# Shaping a nanobody against an XRE family regulator

The target is an XRE family transcriptional regulator from Bacteroidales, or possibly one domain of it. The nanobody's site is mostly helical, with adjoining loops, and mixes hydrophobic, polar and charged side chains. All structures and binding effects here are computed and would need confirming by experiment.

Target sequence: MTNISDRIAILIKEKGISTRALEQAIGCSNGVISRCISKGTDISSLWVSKIIEIHNDINPTWLLTGKGDIYYNTSSTTTQTTELSSLLALIREKEEIIREQDREIGRLEERIRQMTIEKEKHVSDAPISGTANVG

Starting nanobody: QVQLQESGGGLVQAGGSLRLSCAASGYLEDLLSVGWYRQAPGKEREFVAAIWSNGFTYYADSVKGRFTISRDNAKNTVYLQMNSLKPEDTAVYYCAAEEIDGDEYSYWGQGTQVTVSS

Co-folded model of the target and the binder:
Amino acid sequence: MTNISDRIAILIKEKGISTRALEQAIGCSNGVISRCISKGTDISSLWVSKIIEIHNDINPTWLLTGKGDIYYNTSSTTTQTTELSSLLALIREKEEIIREQDREIGRLEERIRQMTIEKEKHVSDAPISGTANVG
Amino acid sequence: QVQLQESGGGLVQAGGSLRLSCAASGYLEDLLSVGWYRQAPGKEREFVAAIWSNGFTYYADSVKGRFTISRDNAKNTVYLQMNSLKPEDTAVYYCAAEEIDGDEYSYWGQGTQVTVSS
Repeated sequence: MTNISDRIAILIKEKGISTRALEQAIGCSNGVISRCISKGTDISSLWVSKIIEIHNDINPTWLLTGKGDIYYNTSSTTTQTTELSSLLALIREKEEIIREQDREIGRLEERIRQMTIEKEKHVSDAPISGTANVG
Repeated sequence: QVQLQESGGGLVQAGGSLRLSCAASGYLEDLLSVGWYRQAPGKEREFVAAIWSNGFTYYADSVKGRFTISRDNAKNTVYLQMNSLKPEDTAVYYCAAEEIDGDEYSYWGQGTQVTVSS
């Protein structure tokens, strides 16, 4: 049973390119695809969608699931592949938006945490509720 | 740097067998994959077979069932056993390799001629 990294390795050989050339074409860091292949680690949907966009003659169902032929061989198949690649690109774009929103949420959460620490320091330094008479 | 040297090519009758060897100058374990490609006169270079560091192998449809790729890490050598050869298999056969984390696209040997006469 092949996994997606095995099928990406097959695609590279079928296209007559190197793993490094594929990495450069999709814009990932050196080693992302090669380590996925060598170690069997997961690959982000971002990179899968870019592979399908660049190699739009590859059957996405085969790449994602292993079912069917590796290549489409009809014009209607080519149209369907292009539409699937566009939908995957849209999903990738929305994932990036979500990641940016998560970064902003984290920044805002830290700001709230800092504000809470300041309020606790203010209460501790000048205890309004009952410790002002210590002494 | 990886240097590759092919050997084992020659002239053989249709139906015959040859075994190609690809000796690597570096450690085979540091390579992501080693594969064989071939180029006949007037044609583009085409993929034949490859073996990956995890042992996964893959063959072009035209050679499945006739060719077997294998690896001997102790000898730093990859083999291509070619059986039931056809005149259509006539080509220069090239060994190629990729490093796992290297900046190089691929390393290529100089090629070895295989000629299958009918």

Each mutant is compared with the parent sequence, the best design so far. Substitutions are always in the binder, whose variable loops are CDR1, CDR2 and CDR3.

## The base of CDR2 and the CDR3 flank

A50E replaces a CDR2 alanine that rests against target K13. Here's the takeaway for A50E: predicted binding deteriorates sharply, and the parent sequence stays. No reliable bound arrangement emerges. Glutamate could complement lysine's charge, but there may be too little room for it here.

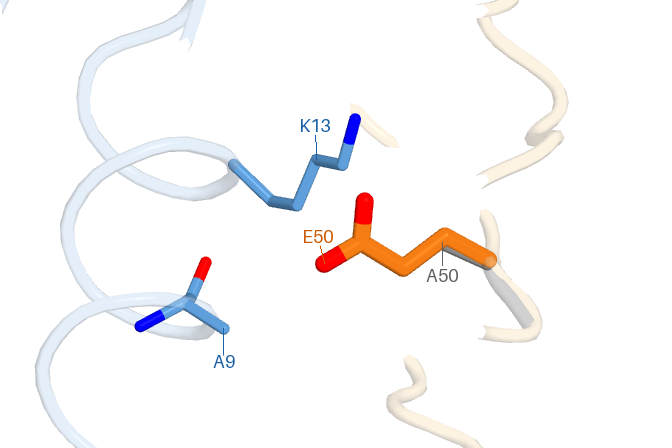
A50E is overlaid on the parent's pose near target A9 and K13, with the old side chain gray, the new one orange and target residues blue. Only one of the repeated predictions is pictured each time, with dashes for its possible hydrogen bonds; only those that persist from model to model count as bonds in the text.

D103Y changes a CDR3 aspartate that hydrogen-bonds to target N30. Computed against the parent sequence, the outcome is positive for binding, and D103Y is carried forward. The tyrosine only grazes target R20 and N30, so its contacts do not explain the gain.

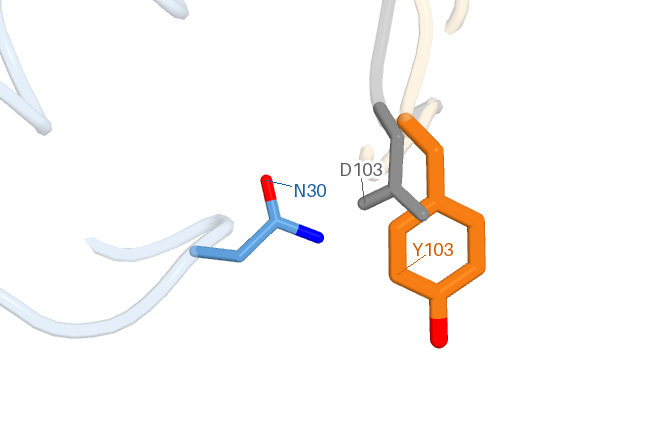
D103Y is shown beside target N30.

Y105L replaces a CDR3 tyrosine that lies against target S18, R20, A21 and Q24 and hydrogen-bonds to Q24. In summary, Y105L is predicted to be neutral, and it is not kept. Leucine makes no lasting contact, while binder A50 settles against target K13. The tyrosine's contacts probably contribute less than their spread suggests.

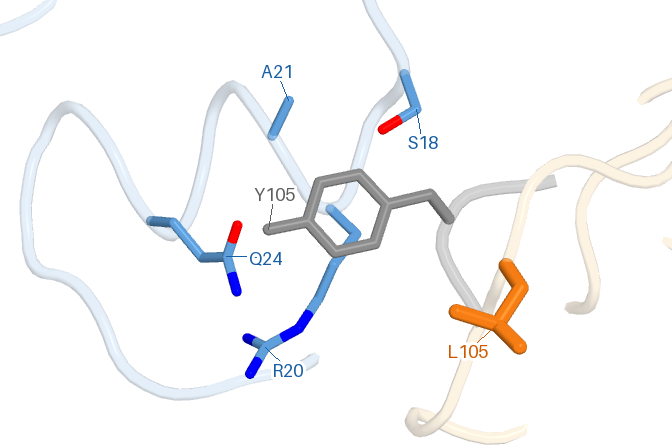
Y105L is shown with target S18, R20, A21 and Q24.

## The CDR2 face

Y58L changes a CDR2 tyrosine that leans on target I10 and E14 and hydrogen-bonds to E14. The takeaway is that modelled binding deteriorates greatly, so tyrosine stays. Leucine touches target I10 and K13 but cannot form that bond, and binder F56 loses contact with target T2. Hydrophobic contact alone seems insufficient here.

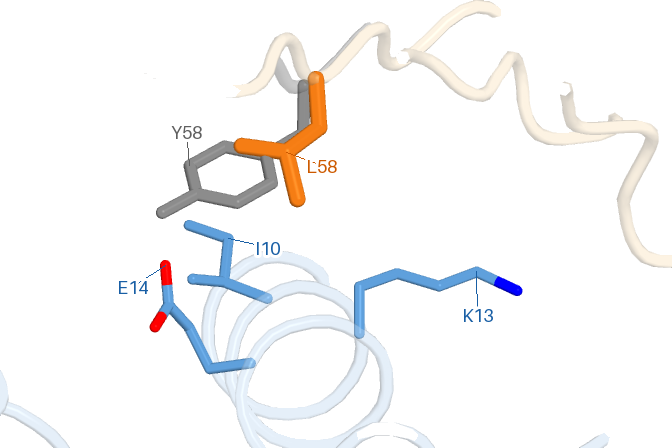
Y58L is shown with target I10, K13 and E14.

The next mutant combines A50I, F56H, Y58G and D101S. In the parent sequence, A50 brushes target K13, F56 covers target T2, D6 and I10, and Y58 engages target I10 and E14. In CDR3, D101 forms a salt bridge with target R35 and a backbone hydrogen bond to target S34. The predicted result is a large setback, and none is kept. The mutant cannot be placed confidently. Losing aromatic surface and a charge pair together is a plausible cause, but no single substitution can be blamed.

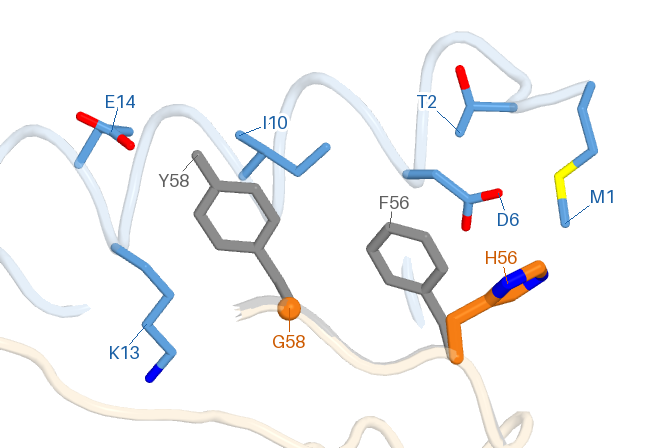
F56H and Y58G are overlaid on the parent's pose near target T2, D6, I10 and E14.

N54S shortens a CDR2 residue that lightly touches target D6 and I37. Against the parent sequence, the computed outcome is positive, and N54S joins D103Y. Serine only skims target I37 and S38. A smaller polar group may fit more comfortably, though the contacts offer no clear explanation.

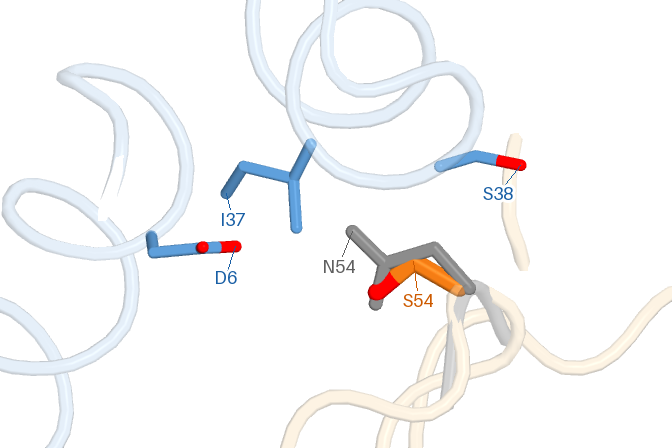
N54S is shown near target D6, I37 and S38, with the old binder overlaid on the new pose.

S54A removes the hydroxyl from that serine beside target I37 and S38. Here's the takeaway: predicted binding deteriorates, so serine remains. Alanine keeps the same faint contacts. Small size alone therefore seems not to explain serine's advantage, and its hydroxyl may help through solvation or loop shape.

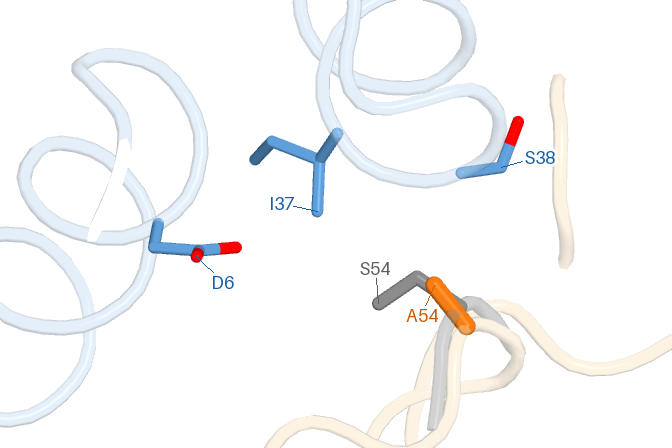
S54A is shown with target D6, I37 and S38.

## CDR1 and the neighbouring loops

L32V shortens a CDR1 leucine nestled against target T19, S34, I37 and S38. The computed outcome is strongly negative, leaving the parent sequence unchanged. Valine scarcely reaches target T19, S34 and S38. Binder D101 also loses a backbone hydrogen bond to target N30, and binder Y105 loses its packing against target R20 and its bond to Q24. In this setting, the shorter side chain probably loosens the fit as far away as CDR3.

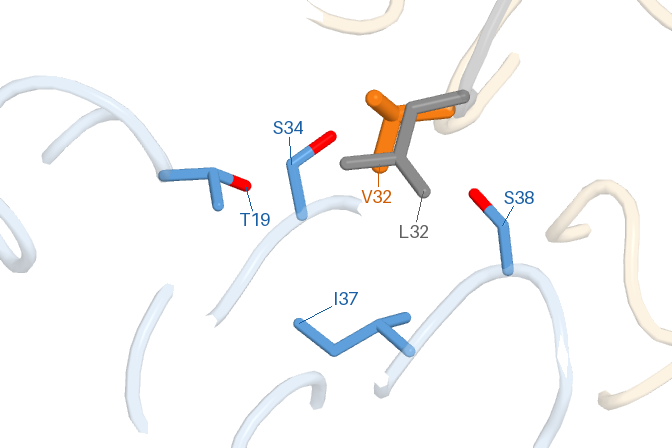
L32V is shown with target T19, S34, I37 and S38.

S54F, F56Y, Y103E and Y105Q come together. Beforehand, S54 skims target I37 and S38, F56 covers target T2, D6 and I10, Y103 grazes target R20 and N30, and Y105 engages target R20 and Q24. In summary, the prediction is a major setback, and the set is dropped. No dependable complex is obtained. Added bulk in CDR2 might crowd the interface, but the individual effects cannot be separated.

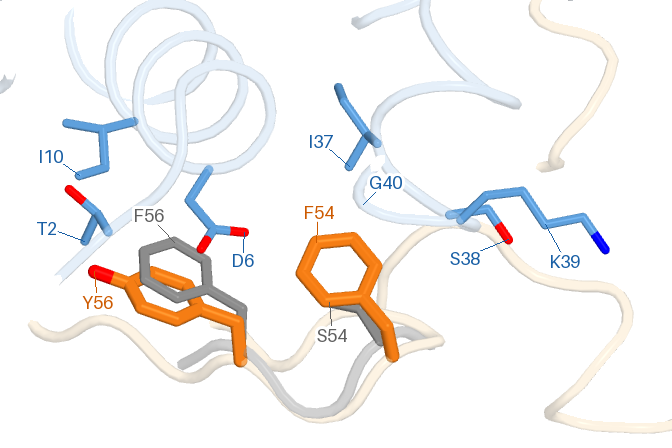
F56Y and S54F are overlaid on the parent's pose near target T2, D6, I10, I37 and S38.

L32H puts histidine where leucine meets target T19, S34, I37 and S38. The takeaway is a steep fall in expected binding, so leucine stays. The mutant finds no convincing placement. A flat, polar ring probably fits poorly where an aliphatic side chain meets target I37.

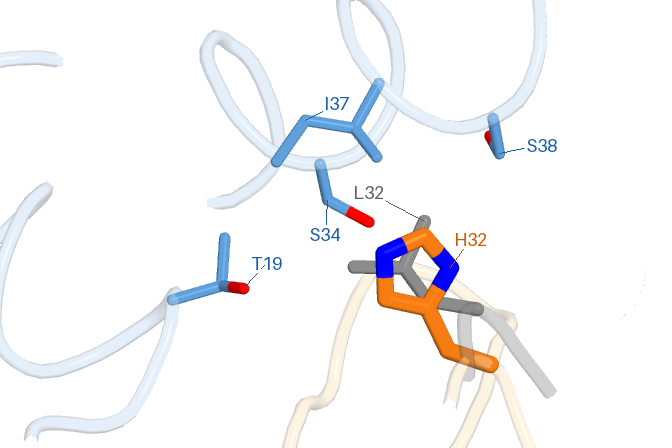
L32H is shown with target T19, S34, I37 and S38.

Another mutant joins S54N with I100T, G102W and Y105S in CDR3. In the parent sequence, S54 skims target I37 and S38, I100 rests on target S38, G102 brushes target R20 and N30, and Y105 engages target R20 and Q24. The computed outcome is strongly negative, and nothing is carried forward.

The binder shifts. Its T100 makes a backbone hydrogen bond to target S34, but its N54 and S105 make only glancing contacts, and its W102 has no stable partner. Target K13 now hydrogen-bonds to binder S33 instead of Y37, and binder D101 loses both its bond to target N30 and its salt bridge with R35. These losses may add to the cost of undoing N54S.

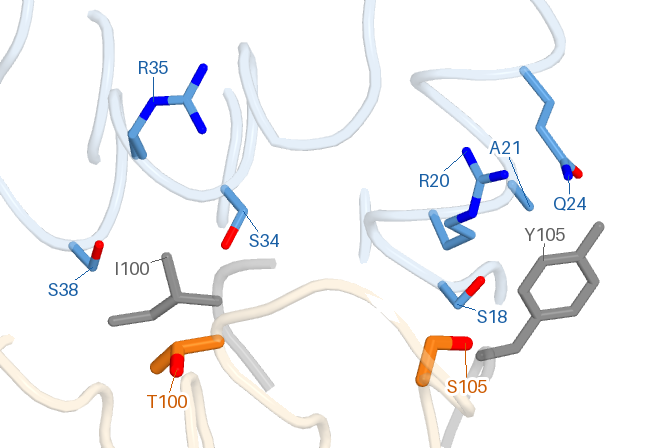
Y105S and I100T are shown with target R20, Q24, S34, R35 and S38.

## Binder position 58 and the target's first helix

Y58Q replaces the tyrosine that rests on target I10 and hydrogen-bonds to E14. In summary, this is a predicted setback, and tyrosine stays. Glutamine touches target I10 and K13 and bonds to the I10 backbone. Binder W52 gains contact with target I12, while binder D101 loses its bond to target N30. The replacement hydrogen bond may compensate only partly for the lost ring and hydroxyl.

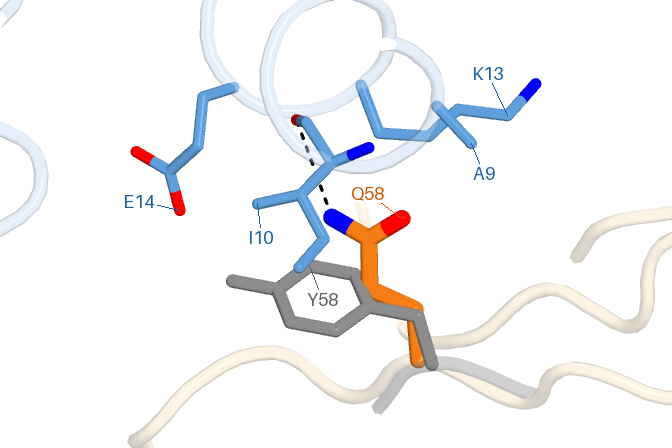
Y58Q is shown with target A9, I10, K13 and E14.

Y58I puts a branched hydrocarbon where tyrosine meets target I10 and E14. Here's the takeaway: modelled binding deteriorates severely, and the parent sequence stands. No trustworthy binding geometry results. Like leucine, isoleucine lacks a ring and a polar tip, which probably explains their similar outcomes.

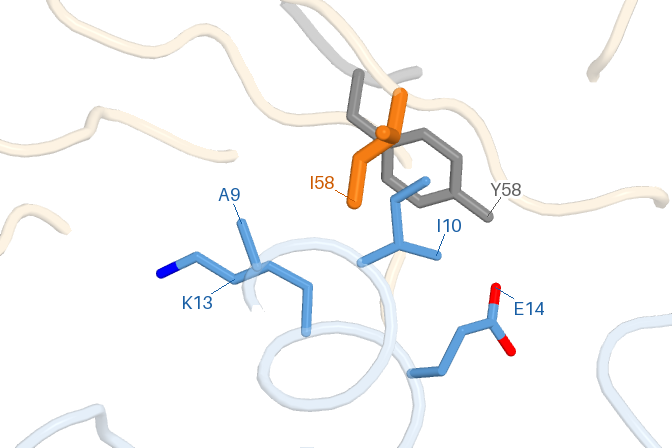
Y58I is shown with target A9, I10, K13 and E14.

Y58K brings a positive charge to the same contact with target I10 and E14. Computed against the parent sequence, the outcome is strongly negative, and tyrosine is retained. The mutant's placement is uncertain. Possible attraction to target E14 apparently cannot make a flexible lysine replace a rigid ring.

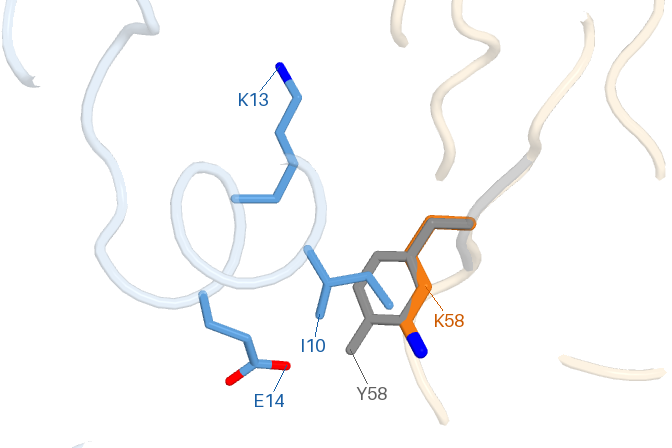
Y58K is overlaid on the parent's pose near target I10, K13 and E14.

## The binder loops around target I37 and S38

L32V, W52F, S53G and Y105R span all three CDRs. In the parent sequence, L32 meets target T19, S34, I37 and S38, and W52 lies against target A9, K13 and I37. Binder S53 hydrogen-bonds to target S38, and Y105 engages target R20 and Q24. In summary, the prediction is an improvement, and all four are kept.

The binder shifts, with V32 against target S34 and I37 and F52 keeping tryptophan's partners. Its G53 only brushes target S38, and its R105 has no persistent contact. The backbones of binder L31 and S54 gain hydrogen bonds to target S38, and binder F56 reaches target A9, although binder D101 loses its bond to target N30. Smaller side chains may let the loops settle closer, which could explain why valine is accommodated here despite its large cost alone. The credit belongs to the combination.

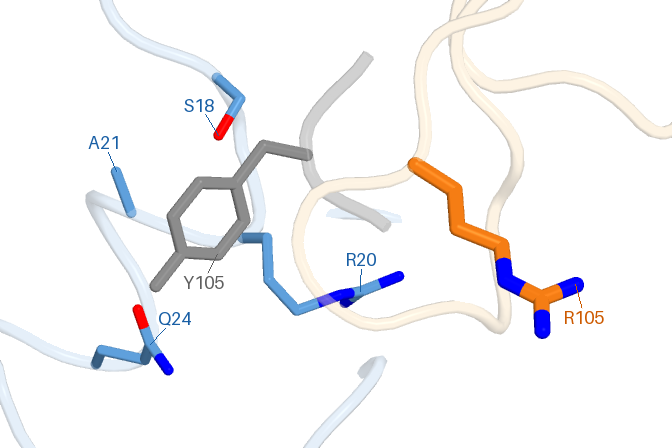
Y105R is shown with target S18, R20, A21 and Q24.

## The whole interface

The best design carries L32V, W52F, S53G, N54S, D103Y and Y105R. It is predicted to bind far better than the start, with a confidently modelled interface.

Final nanobody: QVQLQESGGGLVQAGGSLRLSCAASGYLEDLVSVGWYRQAPGKEREFVAAIFGSGFTYYADSVKGRFTISRDNAKNTVYLQMNSLKPEDTAVYYCAAEEIDGYERSYWGQGTQVTVSS

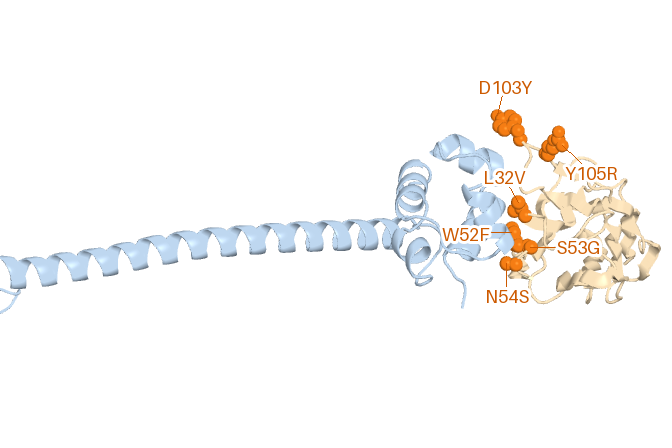
The final complex shows the target in pale blue and the binder in pale orange, with side chains that differ from the start as orange spheres.

The predictions favor aromatic binder residues at 52, 56 and 58 along the target's first helix. The evidence is strongest for Y58, which both covers target I10 and bonds to E14. They also favor serine at binder position 54, tyrosine over aspartate at 103, and an aliphatic residue at 32: leucine, or valine with the accompanying substitutions. Binder position 105 appears more permissive.

Other modelled contacts are not tested singly. Binder framework residues Y37 and F47 meet target K13, binder E98 hydrogen-bonds to the target backbone at T19 and R20, and acidic binder residues D30 and D101 pair with target K39 and R35, respectively. The predictions argue against glutamate at binder position 50, histidine or an unaccompanied valine at 32, alanine at 54, and every tested replacement of Y58.